The target was an ester cyclase from Methanomassiliicoccus luminyensis.

Target sequence: MAGQPPFMTAMHEGATVEEANKMMVLGLFRAFGKGDVSWINDFVSDDYVQHSILGPPPGKEGLKKFFAVLGTAFPDLRIDIQDITAEGDKVFLRARVTGTWNGEWNGKRPNGKSFDIVEFDELRIEDGKIAEHWDALDIVTMMRQLEIPID

Starting minibinder sequence: SKYLIALAYAGLILALDRFDEYPLDYEDIKEVVKEMVEELEEEDLDDEAIGEEAAEIVERLFGDDVEDEEEIYEVLKEFLLAFRDYVKKRR

Structure prediction before any mutation:
């Protein structure tokens, strides 16, 4: 018998809220990693709050613009969840984020350098939608790997 | 429900991830999910009906004569069976 993804078993057995929320985040982050932002309209709350210092402008439209810019700058952008857990309405994860700078970003021309960094995320799920997001991205390592001056 | 739609959307994306060599339109996936959830909330589909739904979804998302058709069908069928059971337990 071939192994089933764990979420299939959880669904058959009547998954807890935490298992369902983990599945939602895994699937939506997989869509993020493929650069398709069209789903944000349906699966991110109209009241969405982002707590990132270097993140998008507020709201769903800010989030869409943010990922569109990243997709242009880093066409091979990849977000690989390495560890994930959920408690109550919260999901916590650690991801490996990789990309190659091949498009204009923040007014700068690309240099073809790559980054490979860690990111931690916390998400609050409400009514099947992402309602709130905190993150910590290893921006210093990213800037060093891309050879972008930090000072 | 909005919850079931979000869950089915995420689950379908995860189930189909190993077929990522085929271009998929996420709007088509959303339409399939909305219709699927509506049907499963209204009716208690048996395994034969689930199999027919899976075949329809293969054609709709991947078109006719896709090389991996049988494998994609089996993955979609298993997803639909699992999701049907999940919906039943929430009633």
């Amino acid at each position: 018998m071939a192994g089933q993804p764990p979420f299939m078993t959880a669904m058959h057995e009547g998954a807890t809220v935490e298992e369902a929320n983990k599945m939602m985040v895994l699937g939506l982050f997989r869509a993020f990693g493929k650069g398709d932002v069209s789903w944000i309209n349906d699966f991110v709350s109209d009241d969405y709050v982002q707590h990132s210092i270097l993140g998008p402008p507020p709201g769903k439209e800010g989030l869409k613009k943010f990922f569109a810019v990243l997709g242009t700058a880093f066409p091979d952008l990849r977000i690989d969840i390495q560890d994930i857990t959920a408690e109550g309405d919260k999901v916590f994860l650690r991801a490996r984020v990789t990309g190659t700078w091949n498009g204009e970003w923040n007014g700068k021309r690309p240099n073809g350098k790559s980054f490979d960094i860690v990111e931690f995320d916390e998400l609050r799920i409400e009514d099947g939608k992402i309602a709130e997001h905190w993150d910590a991205l290893d921006i210093v390592t990213m800037m060093r790997q891309l050879e972008i001056p930090i000072d | 429900s909005k919850y079931l739609i979000a869950l089915a959307y995420a689950g379908l994306i995860l189930a189909l991830d190993r077929f990522d060599e085929y271009p998929l339109d996420y709007e088509d996936i959303k339409e399939v999910v909305k219709e699927m959830v509506e049907e499963l909330e209204e009716e208690d589909l048996d395994d034969e009906a689930i199999g027919e739904e899976a075949a329809e979804i293969v054609e709709r998302l991947f078109g006719d004569d896709v090389e991996d058709e049988e494998e994609i069908y089996e993955v979609l069928k298993e997803f639909l069976l699992a999701f049907r059971d999940y919906v039943k337990k929430r009633r």

All structures and binding effects described here were computational predictions, with no experimental measurement behind them.

## Candidate 1: Position 86

Changing the binder's Tyr86 to Leu, in helix 4, was predicted to be harmful. The tyrosine had rested against the target's Met11, Gly14 and Ala15, whereas the candidate could not be placed reliably. Leucine may have been too short to cover that patch, and the starting sequence remained the working design.

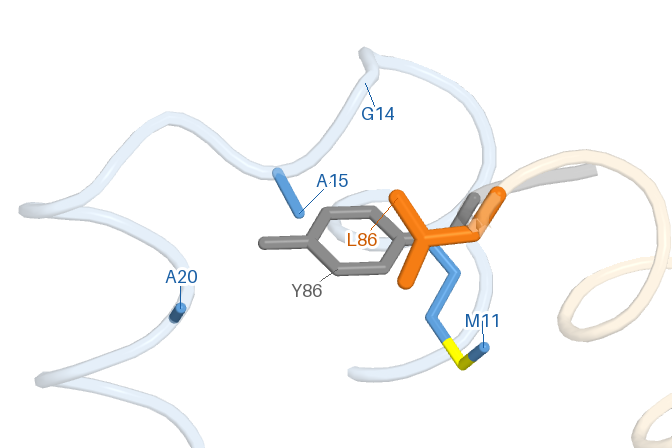
Tyr86 to Leu near target Met11, Gly14 and Ala15, with the old side chain gray, the new one orange and target residues blue. Throughout, dashed lines are the polar contacts of just the one model drawn; the text follows the consensus of the predictions, so the two can differ.

## Candidate 2: Positions 78 and 83

Glu78 to Ile with Phe83 to Trp, both in helix 4, ranked lower. Glu78 had only grazed target Gln4, Met8 and His12, while Phe83 lay against Met11. No dependable binding arrangement emerged. The larger ring might have crowded Met11, but either edit could have been responsible.

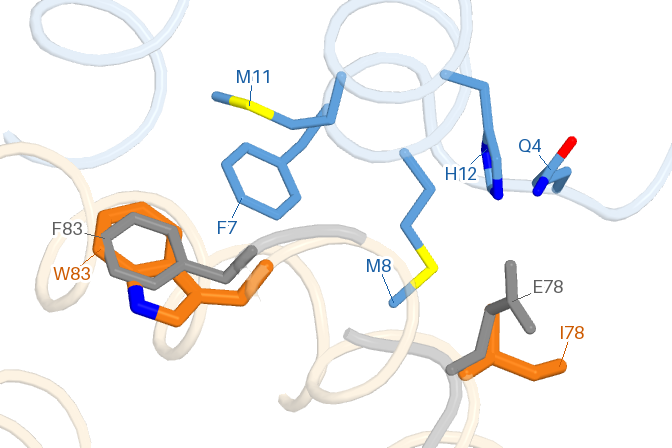
Glu78 to Ile and Phe83 to Trp beside target Met8, Met11 and His12.

## Candidate 3: Positions 7 and 17

The helix 1 pair Leu7 to Met and Asp17 to Gln underperformed badly in silico, leaving the binder's placement uncertain. Leu7 had contacted target Ala20 and Met23, and Asp17 had formed salt bridges with Arg30 and Lys34. Neutral glutamine cannot supply that charge pairing, a plausible cost alongside the altered shape at position 7.

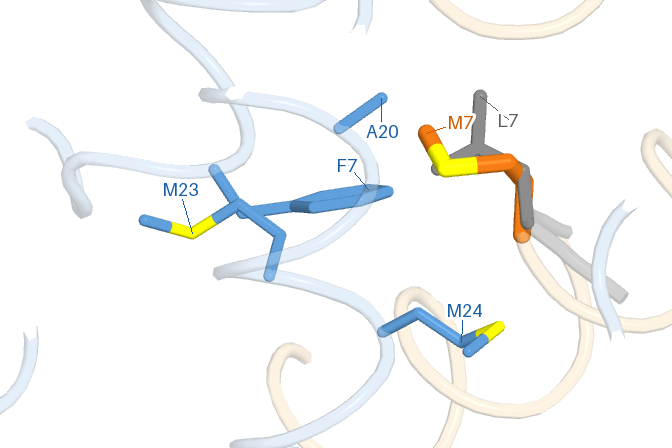
Leu7 to Met near target Ala20, Met23 and Met24.

## Candidate 4: Positions 17 and 85

Asp17 to Tyr in helix 1, with Asp85 to Thr in helix 4, ranked lower and gave no trustworthy complex. The edits removed the carboxylates that had paired with target Arg30 and Lys34 and hydrogen-bonded to His12, respectively. Either loss could have mattered.

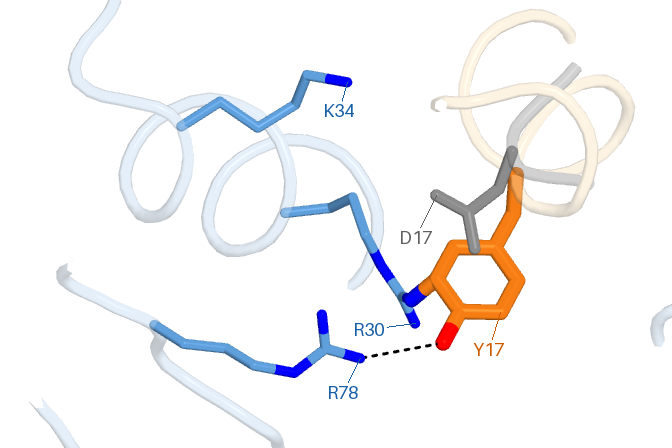
Asp17 to Tyr beside target Arg30 and Lys34.

## Candidate 5: Positions 6 and 78

Ala6 to Gly in helix 1, with Glu78 to Asp in helix 4, was predicted to be harmless but no improvement, and was not kept. Alanine had nestled against target Met24, Phe43 and Gly128, which glycine only brushed. Asp78 stayed marginal, near Met8 and His12. New contacts from binder Tyr3 to target Asp127 and binder Leu7 to target Met24 may have compensated.

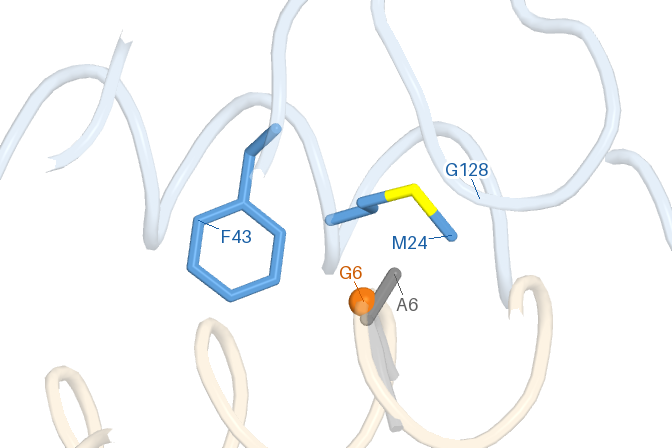
Ala6 to Gly near target Met24, Phe43 and Gly128.

## Candidate 6: Position 14

On its own, Leu14 to Asn in helix 1 was predicted to be very harmful. Leucine had sat against target Phe7, Leu26 and Gly27, and the candidate found no convincing fit. That nonpolar patch probably offered an amide little in exchange for the water it would have to shed.

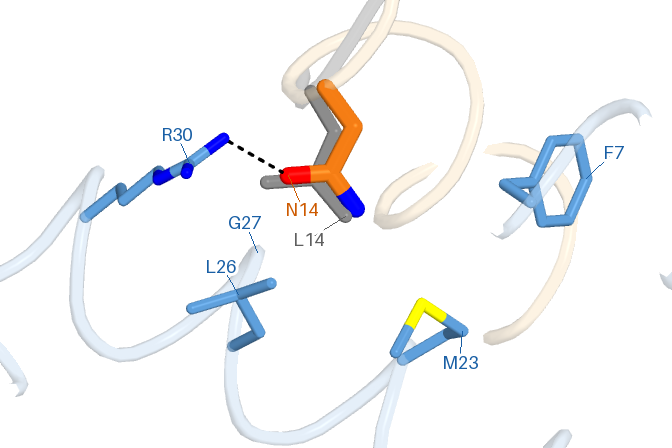
Leu14 to Asn among target Phe7, Leu26 and Gly27.

## Candidate 7: Positions 3 and 33

Tyr3 to Met in helix 1, with Val33 to Ala in helix 2, outperformed the working design in silico, and both edits were kept. Tyrosine had touched target Ala20, Met24 and Gly128, but methionine retained only Gly128. Position 33 had no consistent target contact with either side chain. Binder Lys34 gained a salt bridge to target Asp42, while binder Lys30 lost its hydrogen bond to the target's Ser38 backbone. These mixed changes did not clearly explain the gain.

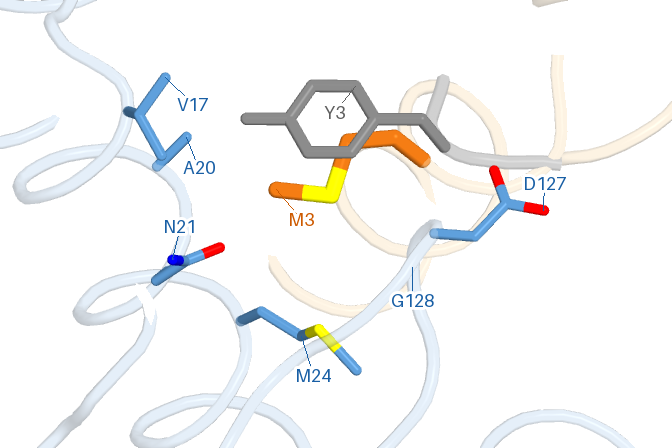
Tyr3 to Met near target Ala20, Met24 and Gly128.

## Candidate 8: Position 18

Arg18 to Pro, in the loop after helix 1, was predicted to be helpful and was carried forward. Neither residue engaged the target consistently. Proline restricts backbone motion, so it may have steadied the loop beside the binder's Asp17.

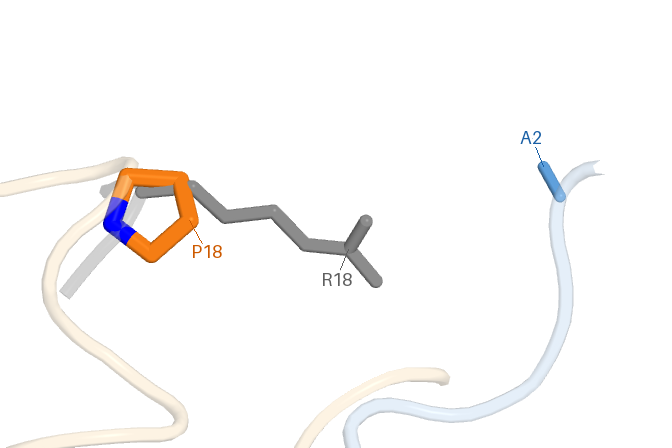
Arg18 to Pro with target Ala2.

## Candidate 9: Positions 40 and 78

Leu40 to Tyr in helix 2, with Glu78 to Asp in helix 4, ranked higher and became the working design. Position 40 made no lasting target contact before or after, and both acids at position 78 leaned on target Met8. Binder Met3 gained contact with target Met24, perhaps through a small repositioning. Neither edit could be credited alone, and Asp78 had already appeared in a neutral pair.

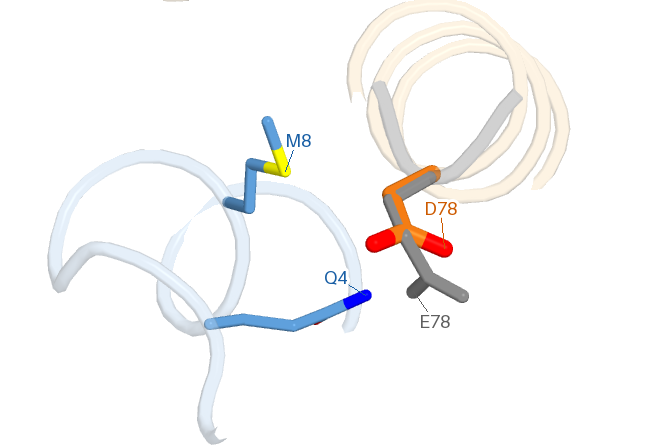
Glu78 to Asp near target Gln4 and Met8.

## Candidate 10: Positions 2 and 90

Lys2 to Met in helix 1, with Arg90 to Asn in helix 4, underperformed in silico. Lysine had lain against target Asp127 and Lys129, whereas methionine met Phe43 and Lys129. Position 90 had no regular partner on the target in either form. The binder shifted, and despite new contacts further along helix 1, its Met3 lost target Ala20 and Met24 and its Tyr9 lost Trp39. That weaker nonpolar packing may have contributed.

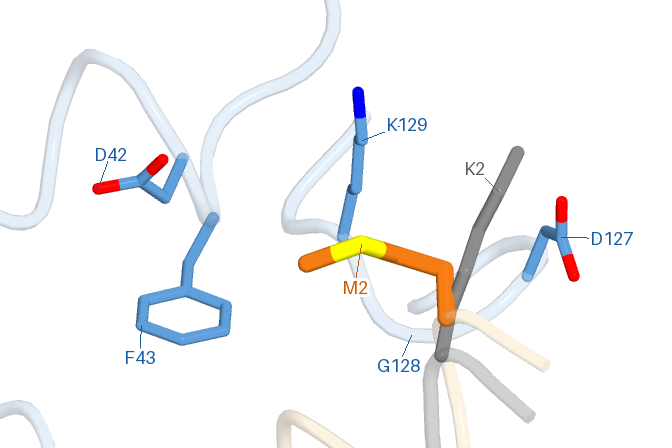
Lys2 to Met near target Phe43, Asp127 and Lys129.

## Candidate 11: Positions 7 and 89

Leu7 to Gln in helix 1, with Lys89 to Glu in helix 4, ranked far lower. Of leucine's target partners, Ala20, Met23 and Met24, glutamine kept only Met23. Lys89 had contacted target Glu13 and Gly14, but glutamate merely skimmed Gly14. Binder Lys2 and Met3 also lost contacts. A polar group on a nonpolar surface and an acid near Glu13 were both plausible liabilities.

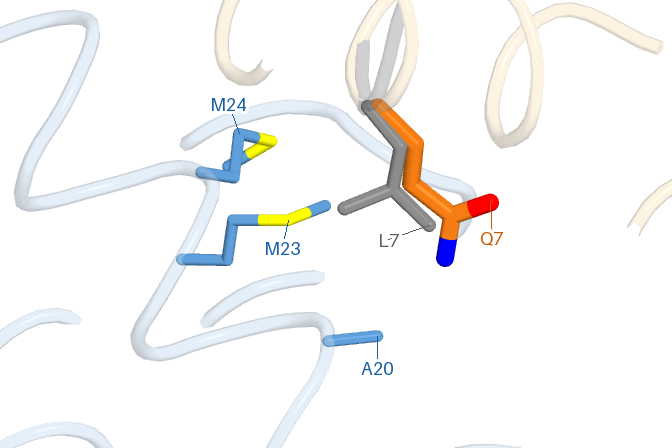
Leu7 to Gln beside target Ala20, Met23 and Met24.

## Candidate 12: Positions 10 and 15

Ala10 to Lys with Ala15 to Val, both in helix 1, was predicted to be severely harmful, and no reliable complex formed in the model. Ala10 had sat against target Met24, while Ala15 lightly touched Phe7 and Met8. A long, charged lysine probably fitted poorly between the helices, although the bulkier valine could also have interfered.

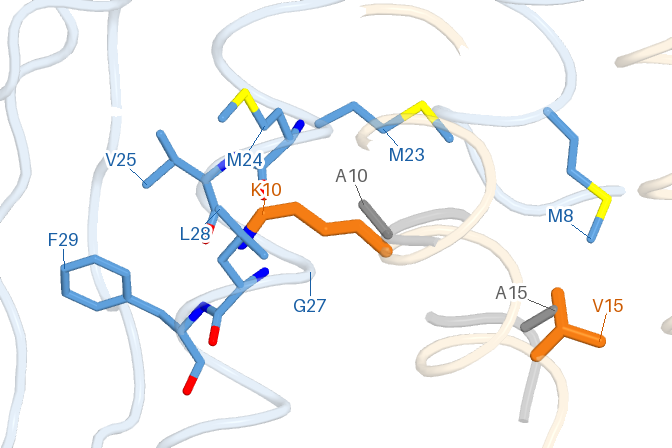
Ala10 to Lys and Ala15 to Val laid onto the working design's pose, near target Met8, Met24 and Gly27.

## Candidate 13: Position 90

Arg90 to Asn alone, at the end of helix 4, ranked much lower. Neither side chain held a stable target contact, so the interface did not explain the drop. Arginine may have supported the binder's own helix or charge balance, which would also fit the milder decline of candidate 10.

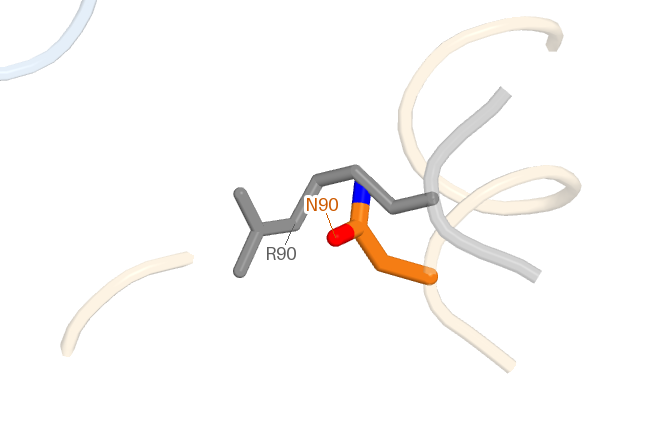
Arg90 to Asn, with no target residue close enough to be drawn.

## Candidate 14: Positions 3 and 9

Met3 to Arg with Tyr9 to Phe, both in helix 1, was predicted to be harmful. By then methionine reached target Ala20, Asn21, Met24 and Gly128, of which arginine kept only Gly128. Phe9 preserved tyrosine's contacts with target Leu28, Trp39 and Phe43. Binder Lys2 lost target Asp127 and lay near the like-charged Lys129. Arginine seemed the likelier cause, though it was not tested alone.

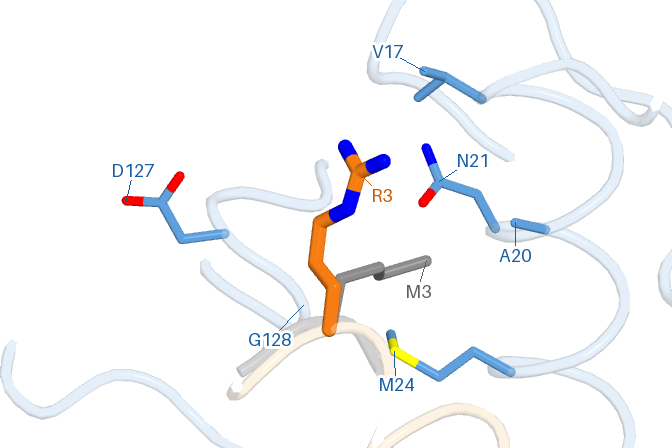
Met3 to Arg near target Ala20, Asn21, Met24 and Gly128.

## Candidate 15: Positions 74 and 83

In helix 4, Glu74 to Tyr with Phe83 to Tyr underperformed in silico. Position 74 gave up its faint touch on target Met1, and Tyr83 still lay against Met11. Binder Met3 lost target Met24. These small changes left the cause unclear.

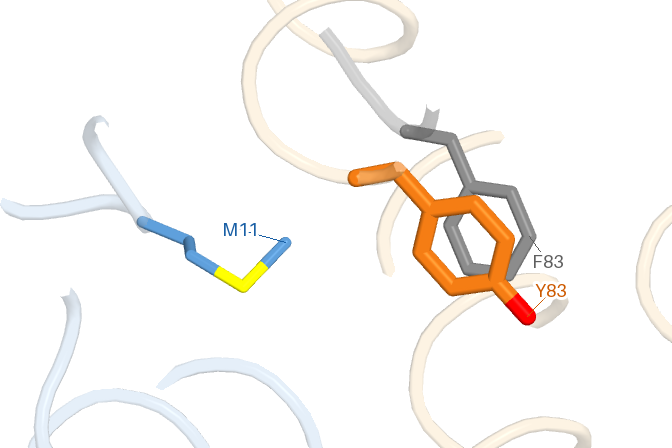
Phe83 to Tyr beside target Met11.

## Candidate 16: Positions 6 and 30

Ala6 to Leu in helix 1, with Lys30 to Arg in helix 2, ranked far lower. Leucine kept target Phe43 but lost Met24 and Gly128, and binder Lys2 and Met3 also shed contacts. Arg30 preserved the salt bridge to target Asp42, adding a hydrogen bond to Ser38 and contact with Trp39. Since glycine had been tolerated at position 6, leucine's bulk may have pried helix 1 away.

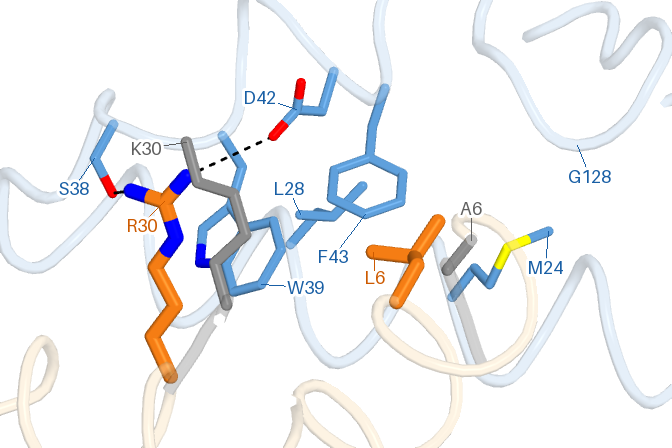
Ala6 to Leu and Lys30 to Arg near target Met24, Ser38, Trp39, Asp42 and Phe43.

## What the predictions favored

Candidate 9 was the best design overall and ranked far above the start, with a confidently predicted interface. It carried Tyr3 to Met, Arg18 to Pro, Val33 to Ala, Leu40 to Tyr and Glu78 to Asp.

Final sequence: SKMLIALAYAGLILALDPFDEYPLDYEDIKEVAKEMVEEYEEEDLDDEAIGEEAAEIVERLFGDDVEDEEEIYEVLKDFLLAFRDYVKKRR

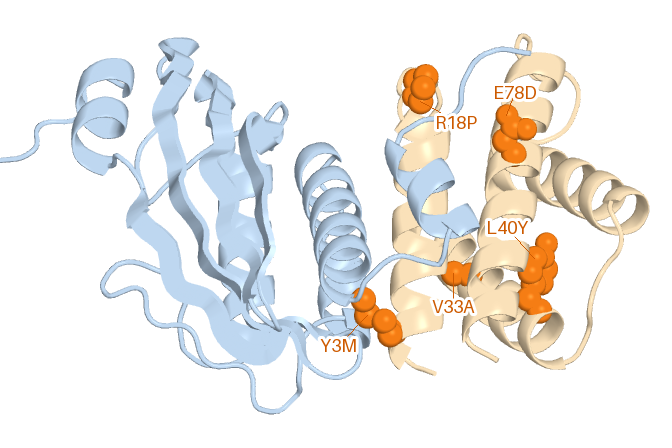
The final complex, with the target pale blue, the binder pale orange and side chains that differ from the start as orange spheres.

The predictions favored a nonpolar face on binder helix 1: Met3 and Leu7 over the target's Ala20 and Met24, Leu14 against Phe7 and Leu26, an aromatic ring at position 9, and small residues at 6 and 10. On binder helix 4, they favored keeping Phe83 and Tyr86 against target Met11. Around these patches, the modelled binder's Asp17 and Asp20 paired with target Arg30 and Lys34, its Lys30 and Lys34 with Asp42, and its Asp85 with His12.

Single edits gave the clearest evidence, supporting Leu14, Tyr86, Pro18 and Arg90, the last two without steady target contact. Paired edits argued more tentatively for avoiding bulk at binder positions 6 and 10, polar or charged side chains at 3 and 7, an acid at 89, and loss of the negative charge at 17.